Scientist: The target is a cupin type-2 domain-containing protein from Salipiger bermudensis, possibly just one domain of it.

Target sequence: MTDSPLALTWADWATKPETWNGTVEGHRLGTGISVMFYTTNEVGAGPGFHTHPYDEIFVIREGCAHFTVGDQEITAQKGDMLRAPAGVWHKFHNLGPGRLETTDLHLAPEITVTWPDQGDET

The starting design, a 90-residue minibinder: NRRIRRLQRLLAQMIARAQQKIKRAADSGDKEQVEKLEKLKAILQQAAELVEKLQAKGMSEEQIVRKVNQFFDRNLDDDLFYLMQSLLPH

Co-folded model of the target and the binder:
């Protein structure tokens, strides 16, 4: 039996009430895109270099972040959208001074990751 | 039970990442970071054990996820919560 709801509320996916943090893999919605909702209050916080075998799209919901995508560096702010292509190493961090919130679209029904074997950037 | 297997895989990945960061922090002499990461790793291990226990009792996916979220809410202060987020593949 398929269990692919048409909608999920904030309360359905958030790890803490009213916090922009959670993960919904595409299988849960019956679709080919997975979503991570990310927040941090800490200036400088963010994931180190990693890559996915699919494209990832970031939408900045709140705050400002610095992204490194391959050999490009991009400052993104609220409302901006950017792409980390399949196989391309990327990282980002909260530039502050306030909270960063992003919506991270992984273009696959399951989230997978490759971290560096050596030289972890975080 | 796909959702639970993925939760277990995610927890295992975070534990492995925390261990890598512990080694790097220890190598650089950052005792405060080692202490925080060791605490986080222990909490993640306890969460993984909780998932296995609840699954063995036949609890539903939704009940297990809710129990794990409650466990994290009780055991992670804000600093540890944000540190845990740095272990996720964004």
């Amino acid at each position: 039996m398929t269990d692919s709801p048409l909608a999920l509320t904030w309360a359905d996916w958030a790890t803490k009430p009213e916090t922009w943090n959670g993960t919904v893999e595409g299988h849960r919605l019956g679709t080919g895109i997975s979503v991570m909702f990310y927040t941090t209050n800490e200036v400088g916080a963010g994931p180190g270099f990693h890559t996915h075998p699919y494209d990832e799209i970031f939408v900045i919901r709140e705050g400002c972040a610095h992204f490194t995508v391959g050999d490009q560096e991009i400052t993104a702010q609220k409302g901006d959208m950017l792409r980390a292509p399949a196989g391309v190493w990327h990282k980002f961090h909260n530039l502050g001074p306030g909270r960063l919130e992003t919506t991270d679209l992984h273009l696959a029904p399951e989230i997978t990751v490759t971290w560096p074997d050596q030289g972890d950037e975080t | 039970n796909r959702r639970i297997r993925r939760l277990q895989r995610l927890l295992a990945q975070m534990i492995a990442r925390a261990q890598q960061k512990i080694k790097r922090a220890a190598d650089s002499g950052d005792k405060e970071q080692v202490e925080k990461l060791e605490k986080l790793k222990a909490i993640l291990q306890q969460a993984a054990e909780l998932v296995e226990k609840l699954q063995a009792k036949g609890m539903s996916e939704e009940q297990i996820v809710r129990k794990v979220n409650q466990f994290f809410d009780r055991n992670l202060d804000d600093d540890l919560f944000y540190l845990m987020q740095s272990l996720l593949p964004h």

What is the site like?

Colleague: It spans strands, loops and short helical stretches, mixing aromatic, aliphatic, polar and charged side chains. Every structure and binding outcome here is a computed prediction, with nothing measured. The starting design has no reliable placement on the target.

Scientist: Each round begins from the best design so far, the parent. What do the replacements R17E and R24Q in binder helix 1 do?

Colleague: Predicted affinity falls. They remove positive charge, but neither design has a dependable pose, so contacts cannot say why. The starting design stays the parent.

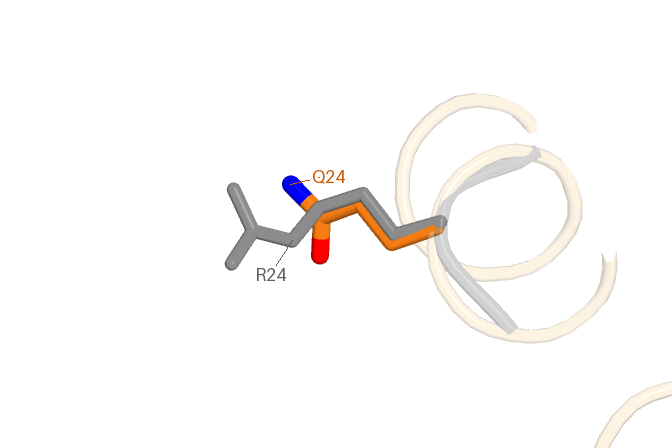
R24Q with the old binder overlaid on the new pose, old side chain gray and new orange; target residues, otherwise blue, are too distant to appear. Each close-up shows one of several predicted models, with close polar atoms joined by dashes; the discussion ignores those that don't recur across predictions.

Scientist: What about N69A in helix 3, with P89Q in the tail?

Colleague: The modelled interaction gets weaker, and the pair is dropped. Position 69 loses an amide and position 89 its rigid ring, but the placement is too uncertain to explain the result.

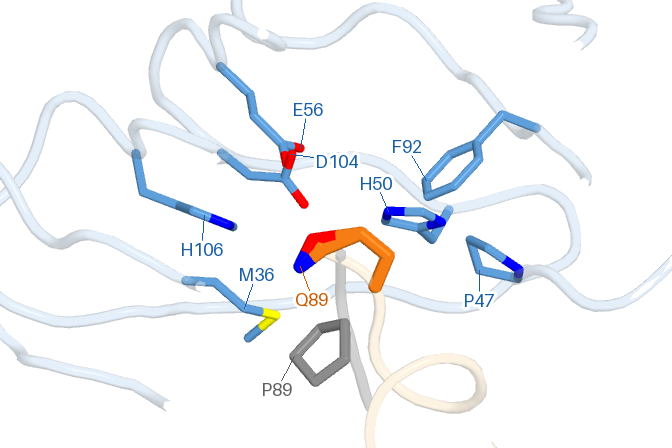
P89Q, with target residues including M36, P47, H50 and F92.

Scientist: And H90D, at the binder's tip?

Colleague: It is expected to hurt, so the histidine stays. A carboxylate replaces the ring, again without a trustworthy pose to interpret.

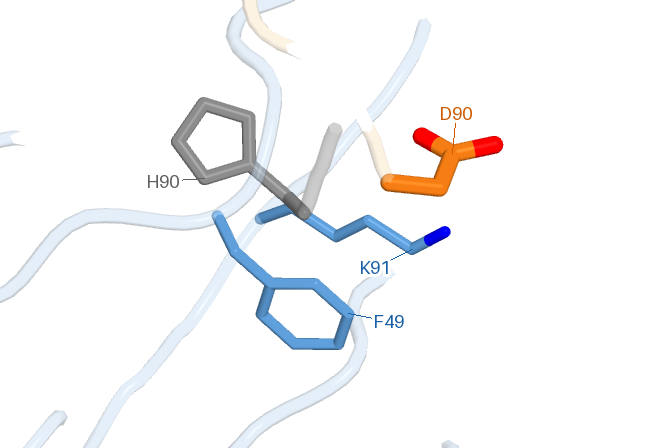
H90D, the old binder overlaid on the new pose, with target F49 and K91.

Scientist: How does R2Y in helix 1 fare?

Colleague: Predicted affinity rises, and this becomes the parent. The binder now has a credible pose, with Y2 resting against the target's H27 and E110 and hydrogen bonding to both. Tyrosine probably suits that patch because it offers a flat ring and a hydroxyl together.

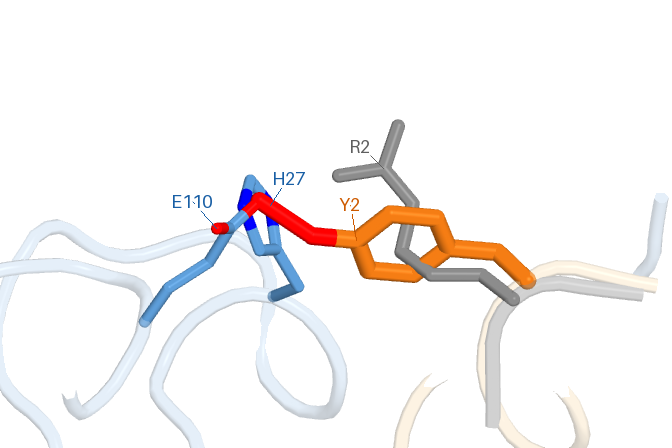
R2Y, with target H27 and E110.

Scientist: What happens with R24K, D73K and P89A?

Colleague: Predicted affinity falls sharply, and the parent stands. There, binder P89 lies against target V113, while R24 only grazes the target around Q118, and D73 its K16. The variant has no reliable pose. Losing the proline's fit may matter, but the replacements cannot be separated.

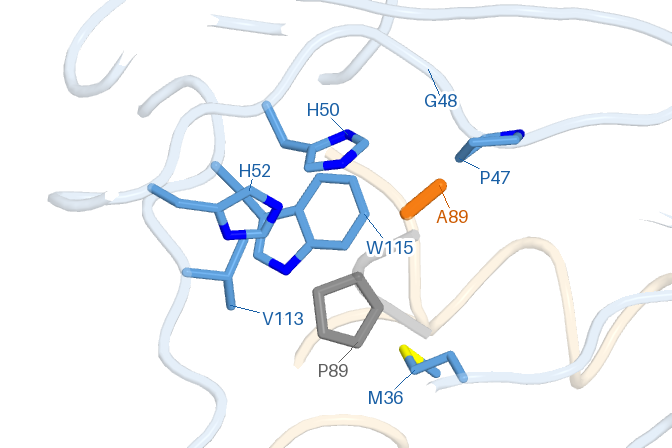
P89A overlaid on the parent's pose, with target residues including M36, V113 and W115.

Scientist: And Y82E, in helix 4?

Colleague: The modelled interaction gets stronger, so E82 is kept. The tyrosine lay along the target's T39, T40 and N41, hydrogen bonding to N41. Glutamate touches and hydrogen bonds to T40, but sits near the target's like-charged E42, and binder H90 loses a hydrogen bond to target D104. These contacts do not readily explain the gain.

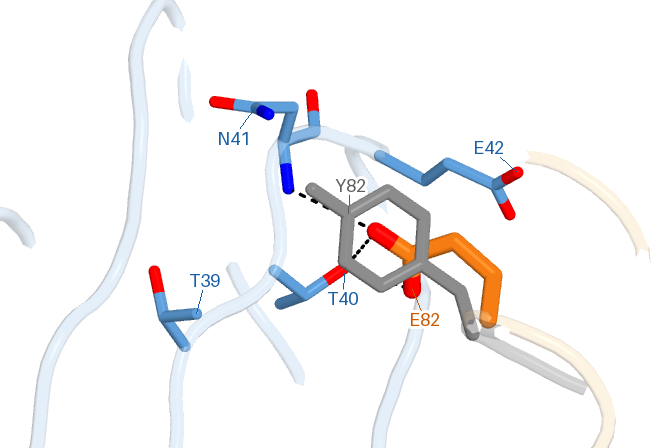
Y82E, with target T39, T40, N41 and E42.

Scientist: What comes of R17K, R24D and P89D?

Colleague: They are expected to hurt badly, and none is kept. In the parent, R17 leans on target W115, P89 meets target V113, and R24 just brushes target G119. The variant cannot be placed with confidence. Disturbing either packing contact could contribute, as could the added negative charge.

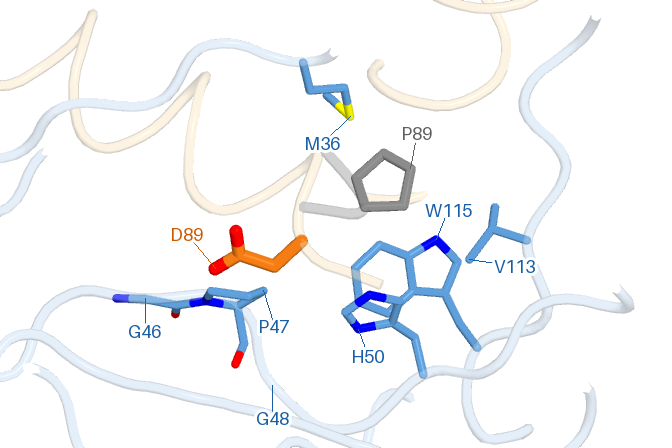
P89D overlaid on the parent's pose, with target residues including M36, V113 and W115.

Scientist: How about Q13N, I15V and Q20H, all in helix 1?

Colleague: Predicted affinity rises, and all three carry forward. Positions 13 and 15 have no lasting target contact before or after, and position 20 trades a glancing touch on target D117 for others on Q118 and E121. Binder P89 gains packing against target W115, so the effect may be indirect.

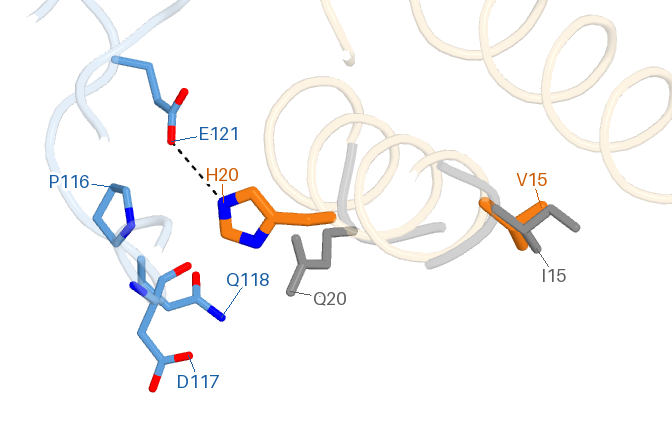
Q20H and I15V, with target P116, D117, Q118 and E121.

Scientist: And Q85E, L88A and P89R?

Colleague: The modelled interaction gets much weaker, leaving the parent in place. Binder Q85 had hydrogen bonded to target N21 and touched Y38, while L88 met target M36, and P89 nestled against the target's M36, V113 and W115. Now the pose is uncertain. That largely nonpolar surface plausibly suits leucine and proline better than a small alanine and a charged arginine, though Q85E may share the blame.

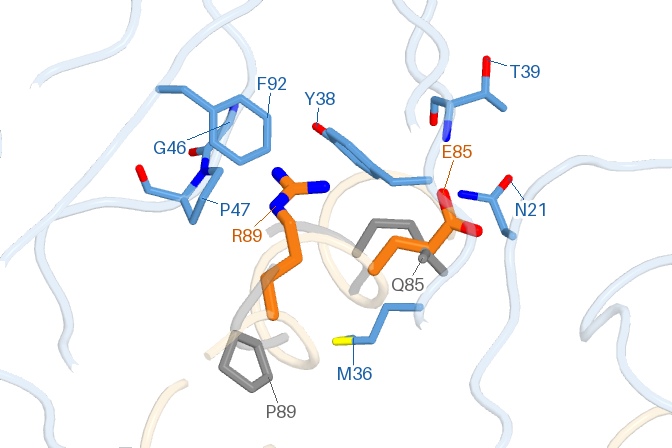
P89R and Q85E overlaid on the parent's pose, with target residues including N21, M36 and Y38.

Scientist: What does D78L with P89K give?

Colleague: A large fall in predicted affinity, so both are discarded. The pair removes the acid that formed a salt bridge with target K16 and the proline beside target M36, V113 and W115, and no dependable pose remains. Every round replacing P89 so far has fared worse, though always with other changes alongside.

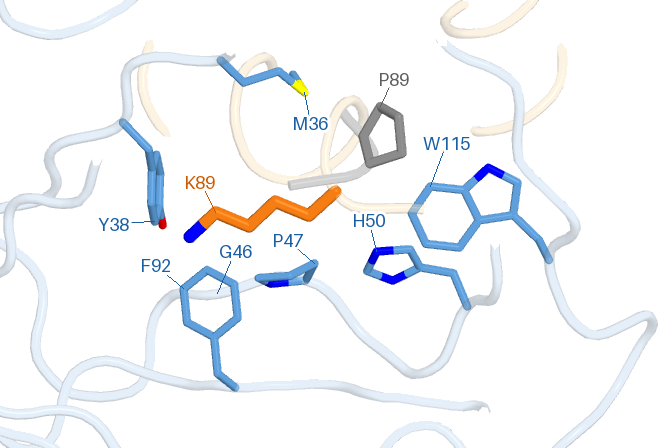
P89K overlaid on the parent's pose, with target residues including M36, Y38 and W115.

Scientist: What about R9K, F72L and L87I?

Colleague: Together they are expected to help, making a new parent. K9 reaches target T122, where arginine had no stable contact, and L72 settles against target T15, which phenylalanine only skimmed. Position 87 loses its faint touch on target W115.

Elsewhere, binder R3 gains packing with target H27 and no longer sits near the like-charged R28. Binder E62 forms a salt bridge with that arginine, and binder D73 gains a backbone hydrogen bond to target K16, although D78 loses its bridge to that lysine. The benefit may be spread across these adjustments.

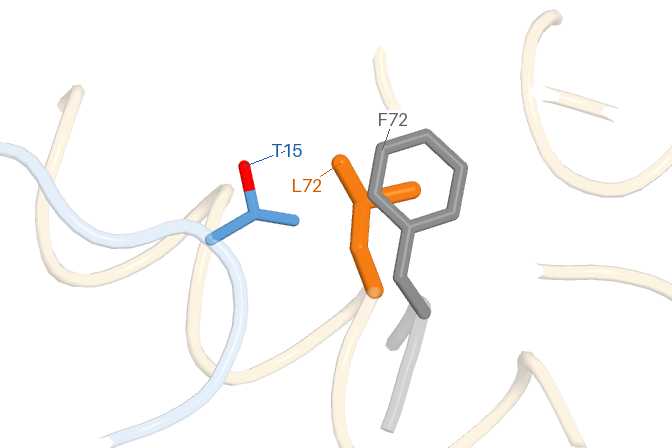
F72L, with target T15.

Scientist: How do R17G, E82D and H90R turn out?

Colleague: Predicted affinity falls, and the parent is retained. The pose shifts, and glycine gives up R17's salt bridge to target D117, its hydrogen bond to Q118 and most of its contact with W115. The shorter D82 loses E82's hydrogen bonds to target T40 and the N41 backbone. Binder R90 still meets target Y38 and F92 and adds a salt bridge to D104, which apparently does not offset the losses.

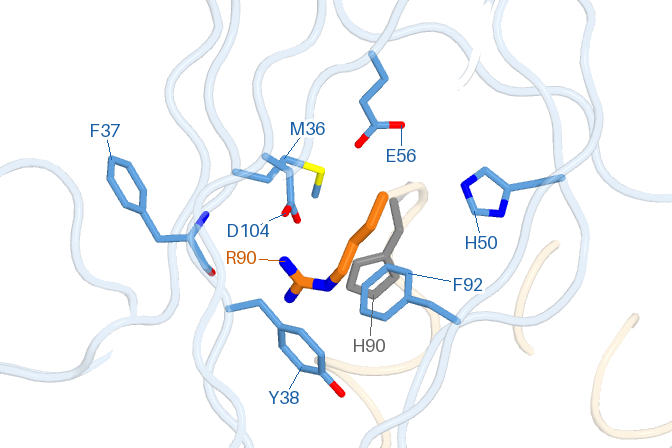
H90R, with target residues including M36, Y38, F92 and D104.

Scientist: And V65I, in helix 3?

Colleague: Predicted affinity is essentially unchanged, so the parent keeps valine. Both side chains rest against target R28, and the extra carbon seems to add little.

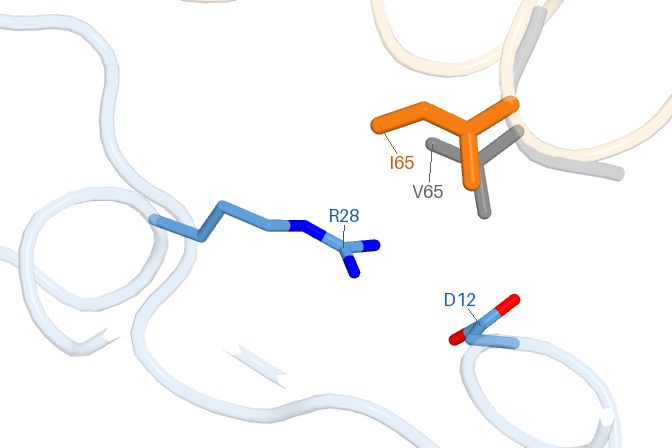
V65I, with target D12 and R28.

Scientist: What follows from Y2T, E62D and M84A?

Colleague: The modelled interaction becomes far weaker, and the set is dropped. In a shifted pose, T2 loses the tyrosine's hold on target H27 and E110, and D62 lacks the salt bridge to target R28. M84 had only brushed target T15 and N21, and alanine has no steady contact. The shorter side chains probably cannot reach their partners, though none is tested alone.

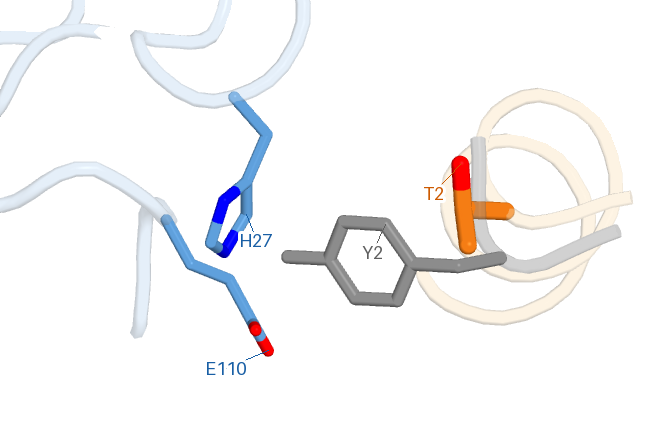
Y2T, with target H27 and E110.

Scientist: What about R6H, in helix 1?

Colleague: Predicted affinity falls steeply, so R6 stays. The arginine forms a salt bridge with target E25, lies against H27 and E110, and hydrogen bonds to the I111 backbone. Histidine merely touches E25 and H27, and binder Y2 loses its packing on H27 too. This lone replacement suggests that the acidic patch needs arginine's reach and positive charge.

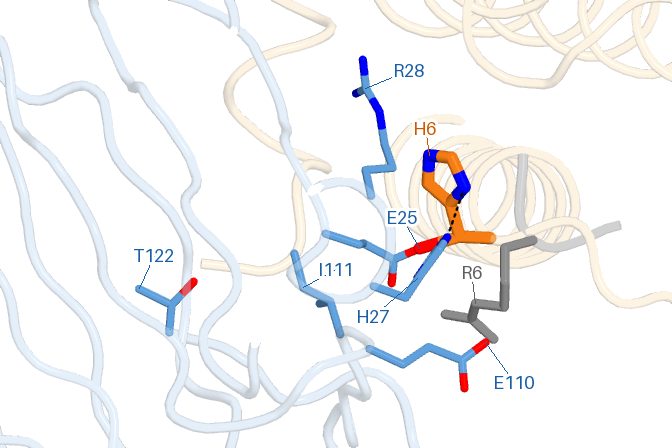
R6H, with target residues including E25, H27, E110 and I111.

Scientist: And R3I with V65L?

Colleague: The modelled interaction strengthens, and both are adopted. R3 had a salt bridge to target D3 and hydrogen bonds to the target's D3 backbone and S4. Isoleucine gives those up, keeps contact with target H27 and adds R28, which position 65 touches before and after. Nonpolar side chains may fit well along that arginine's hydrocarbon stem without repelling its charge, but neither replacement can take sole credit.

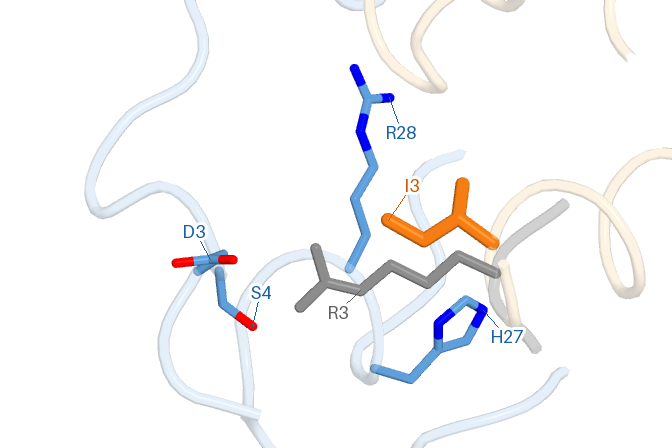
R3I, with target D3, S4, H27 and R28.

Scientist: How do N13D, H20Y and D73P fare?

Colleague: They are expected to hurt greatly, and the parent holds. D13 loses the asparagine's contact with target E121, perhaps through charge repulsion. Y20 only skims target P116 and D117, where histidine hydrogen bonded to D117. P73 loses the salt bridge and backbone hydrogen bond to target K16, and proline may also distort helix 3. Binder D78 regains its bridge to K16, but R17 loses its own to target D117.

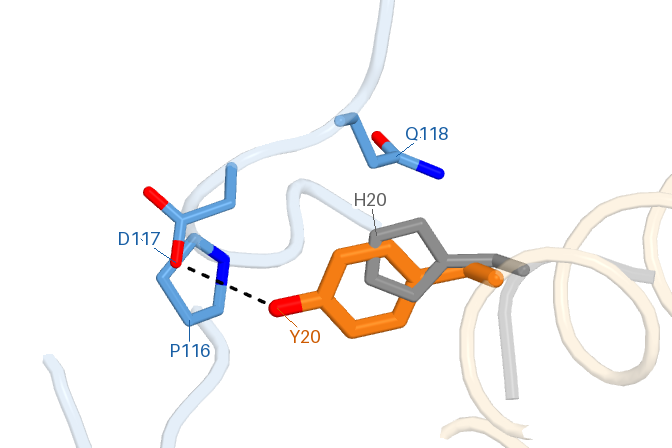
H20Y, with target P116, D117 and Q118.

Scientist: Which design is best overall?

Colleague: The one from the R3I and V65L round, which also carries R2Y, R9K, Q13N, I15V, Q20H, F72L, Y82E and L87I. Its predicted affinity is far above the start's, and its interface is modelled with confidence.

Its sequence: NYIIRRLQKLLANMVARAQHKIKRAADSGDKEQVEKLEKLKAILQQAAELVEKLQAKGMSEEQILRKVNQFLDRNLDDDLFELMQSILPH

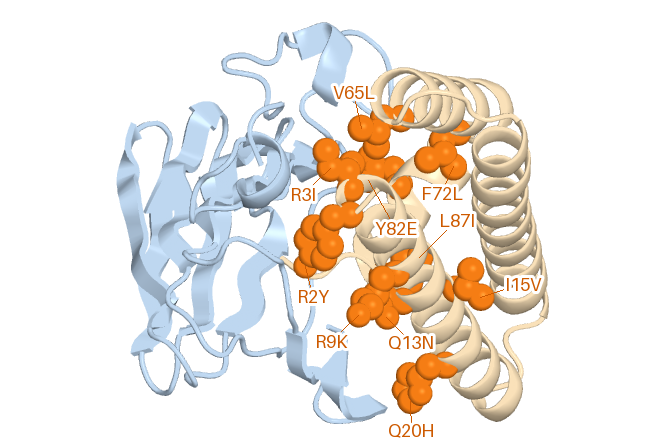
The final complex, target pale blue and binder pale orange, with side chains that differ from the start as orange spheres.

Scientist: So what does this target want from a binder?

Colleague: The predictions favor a hydrogen-bonding aromatic at binder position 2 and a long, positive arginine at 6, facing the target's E25, H27 and E110. Single replacements support both choices, as well as glutamate over tyrosine at 82, beside target T40.

The remaining preferences are inferred from grouped replacements and contacts. They favor aliphatic side chains at binder positions 3 and 65 against target R28, and leucine at 72 against target T15. Binder D73 complements target K16, while binder R17 and H20 supply charge and hydrogen bonds around target D117. In the tail, L88 and P89 cover the nonpolar surface around target M36, and the ring of binder H90 meets target Y38 and F92.

The predictions argue against histidine at 6 and, less directly, against shortening the side chains at 2, 17, 62 or 82, putting proline at 73, or replacing P89, whether with a small, polar or charged residue.